Designing a minibinder against Cyclin-Q

The surface of Cyclin-Q that this binder covers is built mostly from helices, and it mixes nonpolar and aromatic side chains with several lysines and arginines. The binder has 71 residues and meets it with two helices and nearby loops. All structures and outcomes here are model-based predictions, and none has been tested experimentally.

Target sequence: MEAPEGGGGGPAARGPEGQPAPEARVHFRVARFIMEAGVKLGMRSIPIATACTIYHKFFCETNLDAYDPYLIAMSSIYLAGKVEEQHLRTRDIINVSNRYFNPSGEPLELDSRFWELRDSIVQCELLMLRVLRFQVSFQHPHKYLLHYLVSLKNWLNRHSWQRTPVAVTAWALLRDSYHGGLCLRFQAQHIAVAVLSLALQVYGVEVPAEVEAEKPWWQVFSDDLTKPIIDNIVSDLIQIYTMDTEIP

Starting binder sequence: MDVEEFEKLSKADRRKLSKLVNESLDKFIVDFDDEEDLYKVVDKMDGIADFFSRALSKFLSELVKKYEKKQ

The predicted pose of the binder on its target:
């Protein structure tokens, strides 16, 4: 199989009139598969995030016309398991995937089709490593968001902290961001600030004035971060939820 | 759940949510330099979010639409 050359930057999240590009909808659907299959496989949260990121990165370098996105997804899960030291058997990946696509169907037999799929996953993993130039280690926003949540808890009085689900909402926004390739386009620290910022704004929670005496609160966490960068990340997050309501 | 559905949770349920979050953050502080313990905290936060996930997903969609109107 020849790998196509010349996959430029990631697929555009939006078409000309702000509607999601068709490729973004496919990637959303496949990322959902990765997340659901990962849970069924017993994968931990970071390995699942890595599998999503590998998937999105591969298609930044290639295109949907050249590769079956679900074969790439299964290989992304397999590779992420190795990267994150939660090794998975290809048989388990295939069985979980088959149940995802055929929930009322019969279990797969260990026949020639099964072995061909296993071989395809392994061959696809090798192709992916070449396309990705073995750059499969990623900084995820999770630890930065945890640091920022600790700071926010210390800044807010107990009543304000307890009355709103800011932490859980920011965390859910972070997880949902993996439906798109945000970690490939924005810094992990900036994504963590953006999900926290959106959660605070939506619940009307204000950071105390003394915290913002010299600079906006988000610059306490990241000196270079500007409102336009936050707004761009929030715009991409909003687009993810637009796709969710349109995809059954 | 929308804002109204979240506000219908009992005070006890909201306090339980806050307690679980606080425990996760406290463990993160204690085990800050240990990568395995970080992954455990991340897994716990995901579990908390999953526990509320069905209602939260719908709520997030409505919240995001409300945020766009304010902009």
């Amino acid at each position: 199989m020849e790998a196509p050359e010349g996959g430029g930057g990631g697929p555009a999240a939006r078409g000309p009139e702000g509607q999601p590009a068709p490729e973004a909808r496919v990637h959303f659907r496949v990322a959902r598969f990765i997340m659901e299959a990962g849970v069924k496989l017993g994968m931990r949260s970071i390995p699942i995030a890595t599998a999503c990121t590998i998937y999105h990165k591969f298609f930044c370098e290639t295109n949907l016309d050249a590769y079956d996105p679900y074969l790439i997804a299964m290989s992304s899960i397999y590779l992420a398991g190795k990267v994150e030291e939660q090794h998975l058997r290809t048989r388990d990946i295939i069985n979980v995937s088959n149940r995802y696509f055929n929930p009322s169907g019969e279990p797969l037999e260990l026949d020639s089709r099964f072995w061909e799929l296993r071989d395809s996953i392994v061959q696809c993993e090798l192709l992916m490593l070449r396309v990705l130039r073995f750059q499969v280690s990623f900084q995820h926003p999770h630890k930065y968001l945890l640091h920022y949540l600790v700071s926010l808890k210390n800044w807010l009085n107990r009543h304000s902290w307890q009355r709103t689900p800011v932490a859980v909402t920011a965390w859910a926004l972070l997880r949902d961001s993996y439906h798109g390739g945000l970690c490939l386009r924005f810094q992990a620290q900036h994504i963590a600030v953006a999900v926290l910022s959106l959660a605070l704004q939506v619940y009307g929670v204000e950071v105390p004035a003394e915290v913002e005496a010299e600079k906006p609160w988000w610059q306490v966490f990241s000196d270079d971060l500007t409102k336009p960068i936050i707004d761009n990340i929030v715009s991409d997050l909003i687009q993810i939820y637009t796709m969710d309501t349109e995809i059954p | 759940m929308d804002v109204e559905e979240f506000e219908k949770l009992s005070k006890a349920d909201r306090r339980k949510l806050s307690k679980l979050v606080n425990e996760s953050l406290d463990k993160f502080i204690v085990d800050f330099d240990d990568e395995e313990d970080l992954y455990k905290v991340v897994d716990k936060m995901d579990g908390i979010a999953d526990f509320f996930s069905r209602a939260l997903s719908k709520f997030l969609s409505e919240l995001v639409k409300k945020y766009e109107k304010k902009q």

Replacements are always made in the binder, and Cyclin-Q residues are marked as the target's. Each mutant is built from, and compared with, the best design so far, initially the starting binder.

How do L17V, M45K and D50S alter the way the binder recognises the target?

Prediction: Recognition worsens greatly, and the mutant is dropped. In the starting design, L17 on the first helix rests against target V168, while on the second helix M45 lies against target W171 and D50 forms a salt bridge with target R175. The mutant cannot be placed reliably, so its contacts are unknown. A charged lysine in a nonpolar site could be costly, but any of the three replacements may contribute.

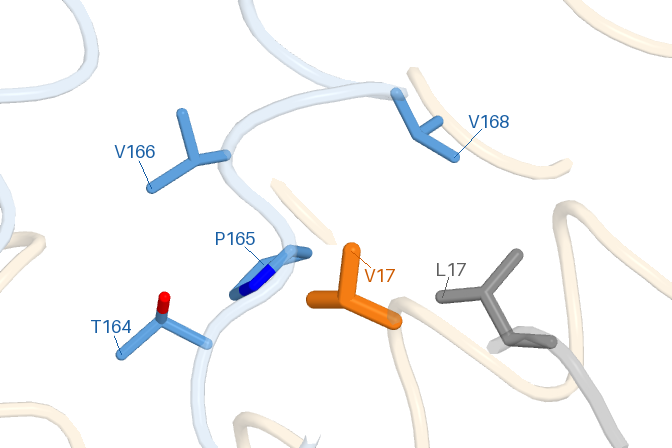
L17V near target P165 and V168, with the mutant overlaid on the earlier pose; close-ups show old side chains gray, new ones orange and target residues blue. In every panel, a dashed line is a polar contact in that particular model; the description keeps to bonds found in a majority of the models.

What would you expect D46N and Y67K to do to the strength of binding, if anything?

Prediction: Probably weaken it, so neither is kept. On the second helix, D46 hydrogen-bonds to target S45 and W171 and pairs with target R175. Neutral asparagine keeps those two hydrogen bonds but loses the salt bridge. Near the helix's end, Y67 lies against target L198, Q201, V234 and I238, whereas lysine finds no stable partner. Either loss could matter.

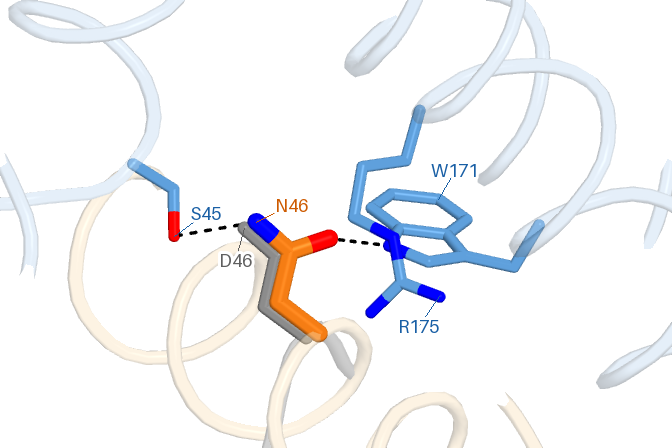
D46N with target S45, W171 and R175.

Should I prioritize F32W, E36D, Y67R and E68Y when choosing which binders to make?

Prediction: No particular reason; binding is about the same, and the starting design stays. The larger ring of W32, in the loop between the helices, reaches target H147, and binder S57 gains a hydrogen bond to target D244. These gains may offset the losses: the shorter D36 gives up the salt bridge to target R44, and positions 67 and 68 let go of target I238 and its surroundings.

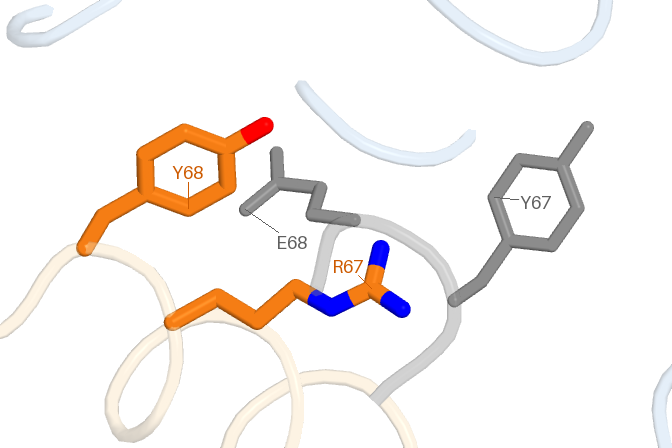
Y67R and E68Y, with the old binder overlaid on the new pose and no target residue near enough to draw.

Should S10Q, Y39D, D46E and S61K go into the affinity-maturation round?

Prediction: No; together they seem to undermine binding. Y39 leaned on target I46 and hydrogen-bonded to target E84. D39 pairs with target R44 instead, while binder E36 and D43 lose their bridges to it. The longer E46 retains target R175 and W171 but loses the hydrogen bond to target S45. K61 gains a bridge to target D244, evidently too little to compensate, and Q10 makes no lasting contact.

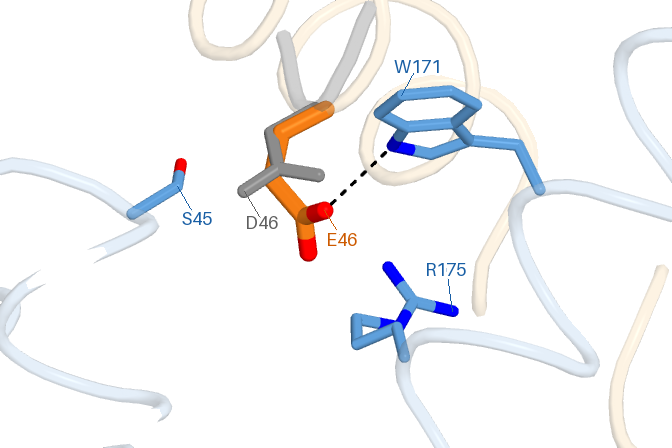
D46E with target S45, W171 and R175.

How do F32L, D50E and Y67Q alter recognition of the target?

Prediction: Recognition worsens, and the starting design stands. E50 still touches target R175 but forms no salt bridge, a reminder that equal charge does not guarantee equal geometry. Q67 only grazes target Q201 and V202, giving up the tyrosine's broad contact, and L32 merely brushes target H147. Binder Y39 also loses its hydrogen bond to target E84.

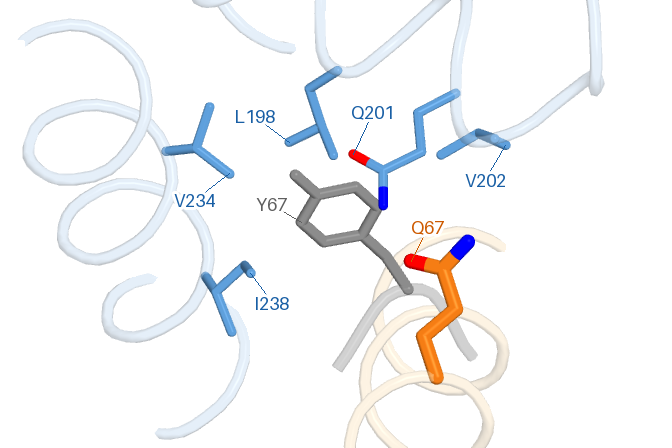
Y67Q with target L198, Q201, V202, V234 and I238.

What would you expect N22D, F28V, L60I and L63Y to do to binding strength?

Prediction: Probably strengthen it, and this mutant becomes the best design so far. On the first helix, D22 keeps the hydrogen bond to target W161 and adds a salt bridge with target K153. In the loop, V28 holds target L146 and H147 as phenylalanine did, and takes over target V150 from binder I29. On the second helix, I60 adds target L173 to its contact with target Y241, while Y63 stays against target V202. The extra charge pair and nonpolar contacts are plausible contributors.

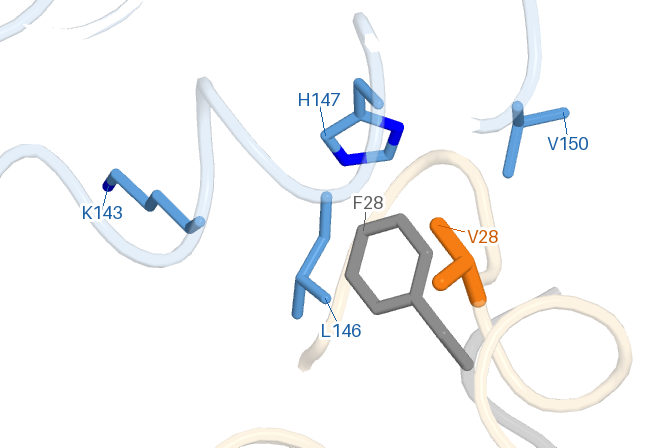
F28V with target K143, L146, H147 and V150.

Should I prioritize F52N, I60F, Y63F and V64I for making?

Prediction: No, deprioritize them; binding falls steeply. The binder adopts a different pose. Polar N52 leaves target V168, F60 keeps target Y241 but loses target L173, F63 leaves target V202, and I64 only skims target I238. Extra bulk at 60 and 64 may fit poorly, though the shifted pose obscures each replacement's part.

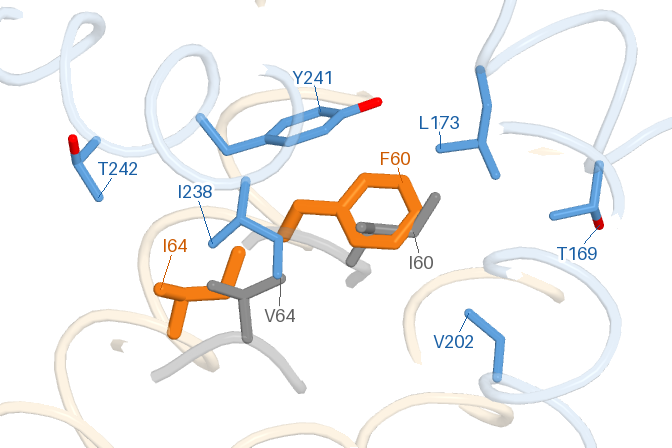
I60F and V64I with target T169, L173, V202, I238, Y241 and T242.

Should S18G and F52Y go into affinity maturation?

Prediction: Optional; binding seems unaffected, and they are not carried forward. S18, on the first helix, only brushed target W161 and Q162, so glycine has little to lose. Y52 gives up the phenylalanine's contact with target V168, while binder Y63 gains one with target Q201. Neither original side chain appears essential.

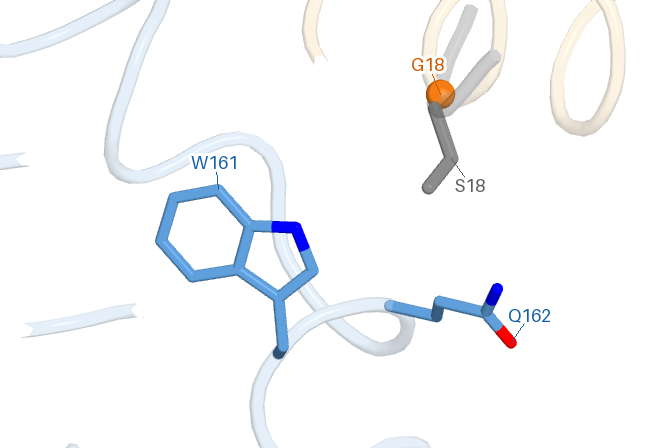
S18G with target W161 and Q162.

How do E35D and S61R alter the way the binder recognises the target?

Prediction: Recognition improves, and both are carried forward. The contacts explain little of this. Position 35 has no lasting partner before or after, and R61 only grazes target D244 and T245, where serine grazed target Y241 and T245. Arginine near an aspartate may offer some attraction. Elsewhere, binder I48 and L56 gain contacts with target V168 and P165, respectively, while a few others disappear.

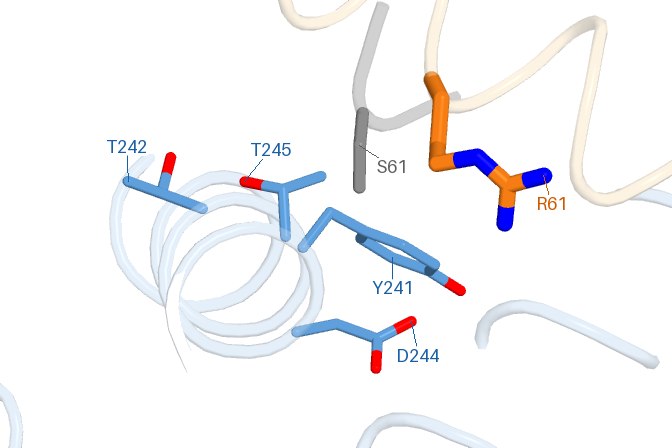
S61R with target Y241, T242, D244 and T245.

What effect on binding would you expect from D22N, I29A, D50S and I60L?

Prediction: Probably a weakening, so the mutant is set aside. N22 keeps its hydrogen bond to target W161 but loses salt bridges to target K153 and R158, and S50 trades its bridge to target R175 for a hydrogen bond. Position 29 loses a backbone hydrogen bond to target H147, and L60 no longer reaches target T169. Removing two acids that face basic residues is a likely part of the cost.

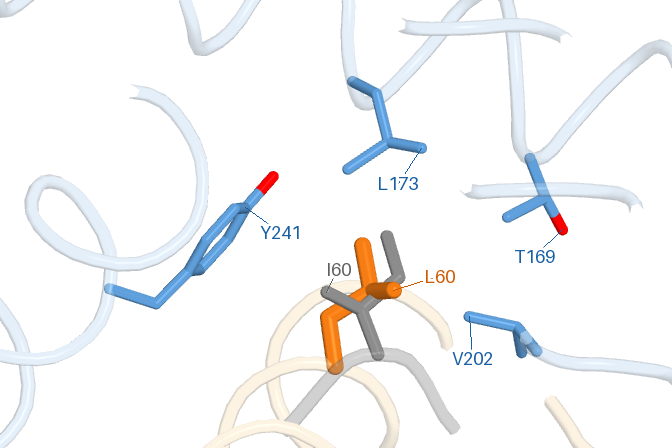
I60L with target T169, L173, V202 and Y241.

Should I prioritize a binder carrying D46Q, L56I and Y63A?

Prediction: No, deprioritize it; binding falls. Q46 still hydrogen-bonds to target W171, but no longer to target S45 or R175. Y63 had covered target L198, Q201 and V202, with a hydrogen bond to Q201; the small alanine retains only V202. I56 keeps target V168 and loses target P165. The losses are spread too widely to single out one.

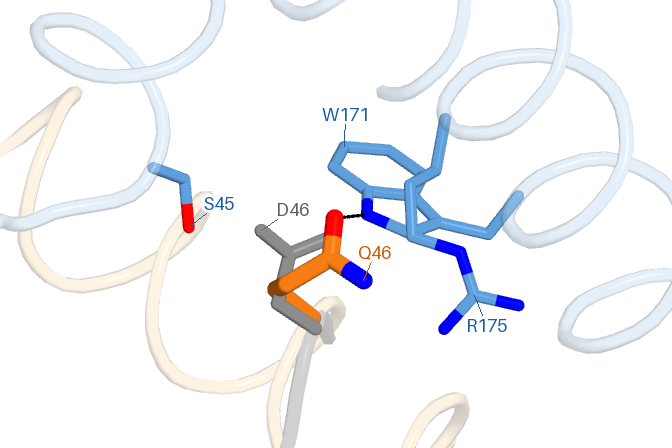
D46Q with target S45, W171 and R175.

Should L17Q, E36Q and Y63E go into the affinity-maturation round?

Prediction: No; they seem to undermine binding severely. Polar Q17 scarcely reaches target V168, and neutral Q36 loses the salt bridge with target R44. E63 keeps target V202 but loses target L198 and Q201. Swapping a ring for a charge beside these largely nonpolar residues probably adds to the damage.

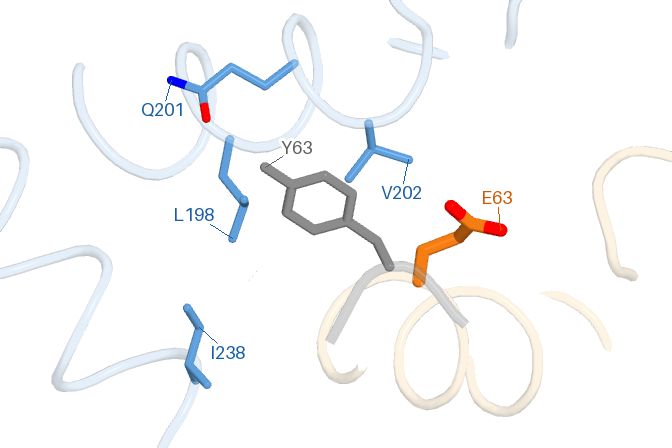
Y63E with target L198, Q201, V202 and I238.

How do F6N, L9F and M45F alter recognition of the target?

Prediction: Recognition improves, making this the best design so far. Near the binder's N terminus, N6 releases target T164 and P165, but F9 takes over the contact with P165. Where M45 touched only target W171, F45 meets target L146, L149, A167, V168 and W171. A ring filling this nonpolar pocket is the most appealing explanation, though it is not tested alone. The gain comes despite binder D26 losing its bridge to target K153.

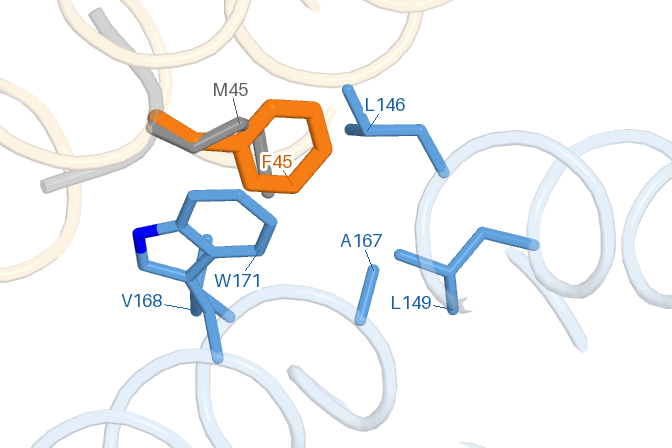
M45F with target L146, L149, A167, V168 and W171.

What would you expect K27E, L56I and Y67L to do to the strength of binding?

Prediction: Probably nothing, and they are not kept. Position 27 makes no lasting target contact with either charge. I56 preserves the contacts with target P165 and V168 and adds target T169. By now Y67 rests only on target I238, a job that leucine seems able to do as well.

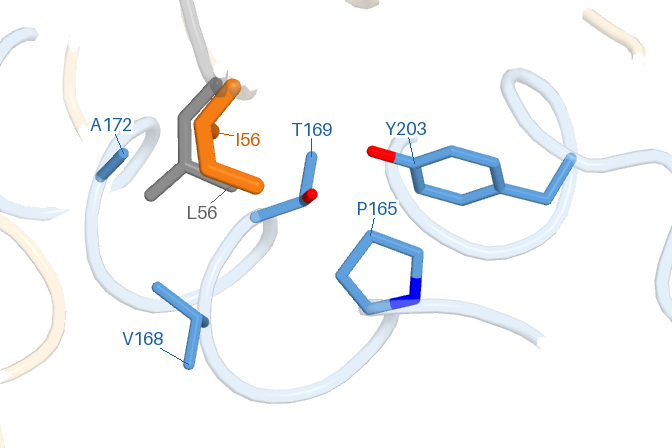
L56I with target P165, V168, T169, A172 and Y203.

Should I prioritize S10M and V64I when choosing binders?

Prediction: No, deprioritize them; binding falls. The contacts do not show why. Loop residue M10 reaches target R163, T164 and P165, where serine had no partner, and I64 meets target I238 and Y241 just as valine did. More contact does not necessarily make a better design.

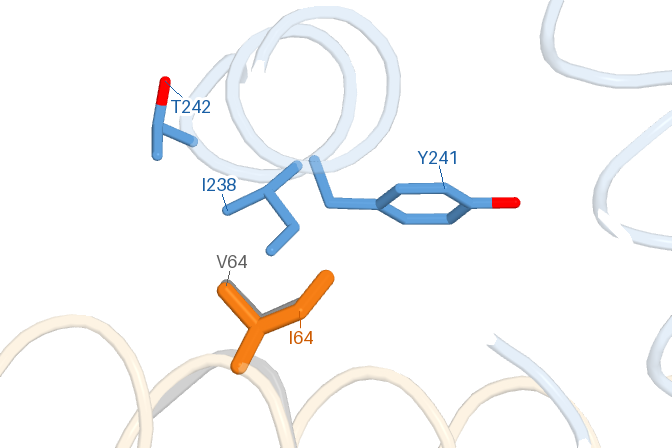
V64I with target I238, Y241 and T242.

Should L17M, S18N, D46E and I60L go into affinity maturation?

Prediction: No; they seem to undermine binding badly. M17 keeps target P165 and V168, and N18 gains a hydrogen bond to the backbone of target Q162. However, E46 again loses the hydrogen bond to target S45 while keeping the bridge to target R175, and L60 again loses target T169. Binder F45, L56 and F59 also shed nonpolar contacts. Several small mismatches may be adding up.

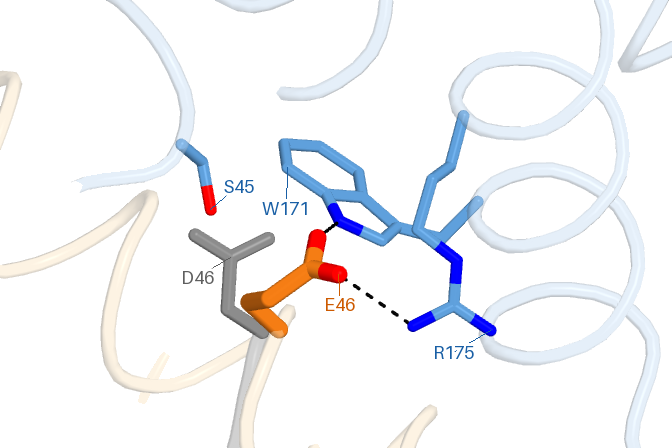
D46E with target S45, W171 and R175.

How do M1A, L25V and E68D alter the way the binder recognises the target?

Prediction: Recognition worsens greatly, and the mutant is dropped. L25, on the first helix, sat against target L149, V150 and W161; the shorter valine only skims target W161, A167 and V168. Nearby, binder D22 loses its bridge to target K153, although D26 gains one. D68 loses the hydrogen bond to target T242, and position 1 has no partner either way. Lost reach at 25 and 68 is a plausible cause.

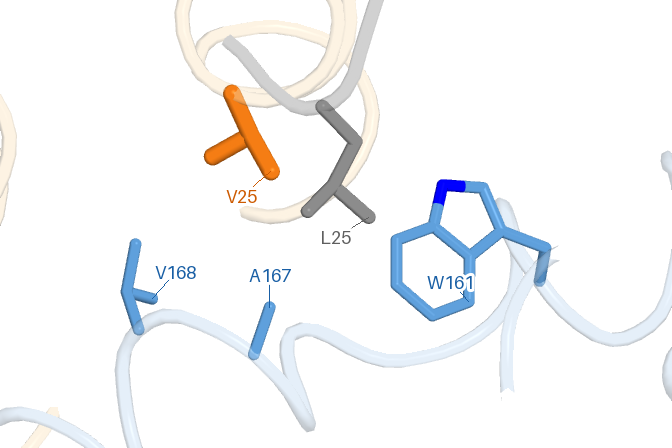
L25V with target W161, A167 and V168, the old binder overlaid on the new pose.

The best design overall carries F6N, L9F, N22D, F28V, E35D, M45F, L60I, S61R and L63Y. It is predicted to bind far better than the starting binder, with a confidently modelled interface.

Final binder sequence: MDVEENEKFSKADRRKLSKLVDESLDKVIVDFDDDEDLYKVVDKFDGIADFFSRALSKFIREYVKKYEKKQ

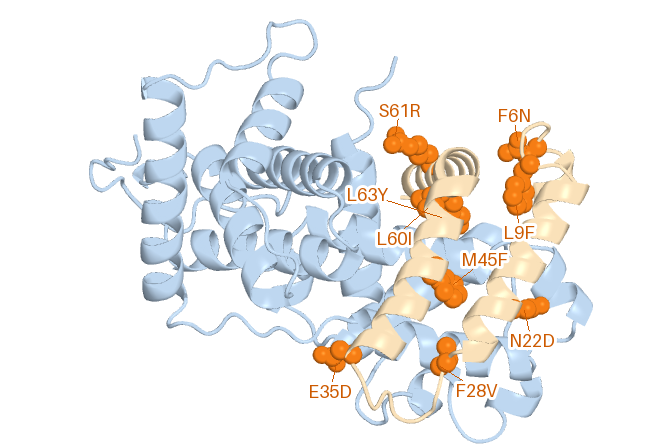
The whole final complex, with the target pale blue, the binder pale orange and side chains that differ from the start as orange spheres.

Since every mutant combines replacements, preferences at single positions are inferences. The predictions favor a nonpolar core: phenylalanine at binder position 45 beside target W171, leucine at 25 against target L149, V150 and W161, valine at 28 by target L146, and nonpolar residues at 9, 17 and 56 around target P165 and V168. Farther along the second helix they favor I60 and V64 against target Y241, and tyrosine at 63 across target L198, Q201 and V202.

Around that core, they favor binder acids facing the target's basic residues: D22 for K153, E36 and D43 for R44, and D46 and D50 for R175. Aspartate seems the best fit at 46, where it also hydrogen-bonds to target S45 and W171. Binder R61 ends up paired with target D244, and E68 hydrogen-bonds to target T242, while positions 27 and 67 appear more tolerant. The predictions argue against neutralising the paired acids, lengthening D46, shortening L25, adding bulk at 64, or putting charge at 45 or 63.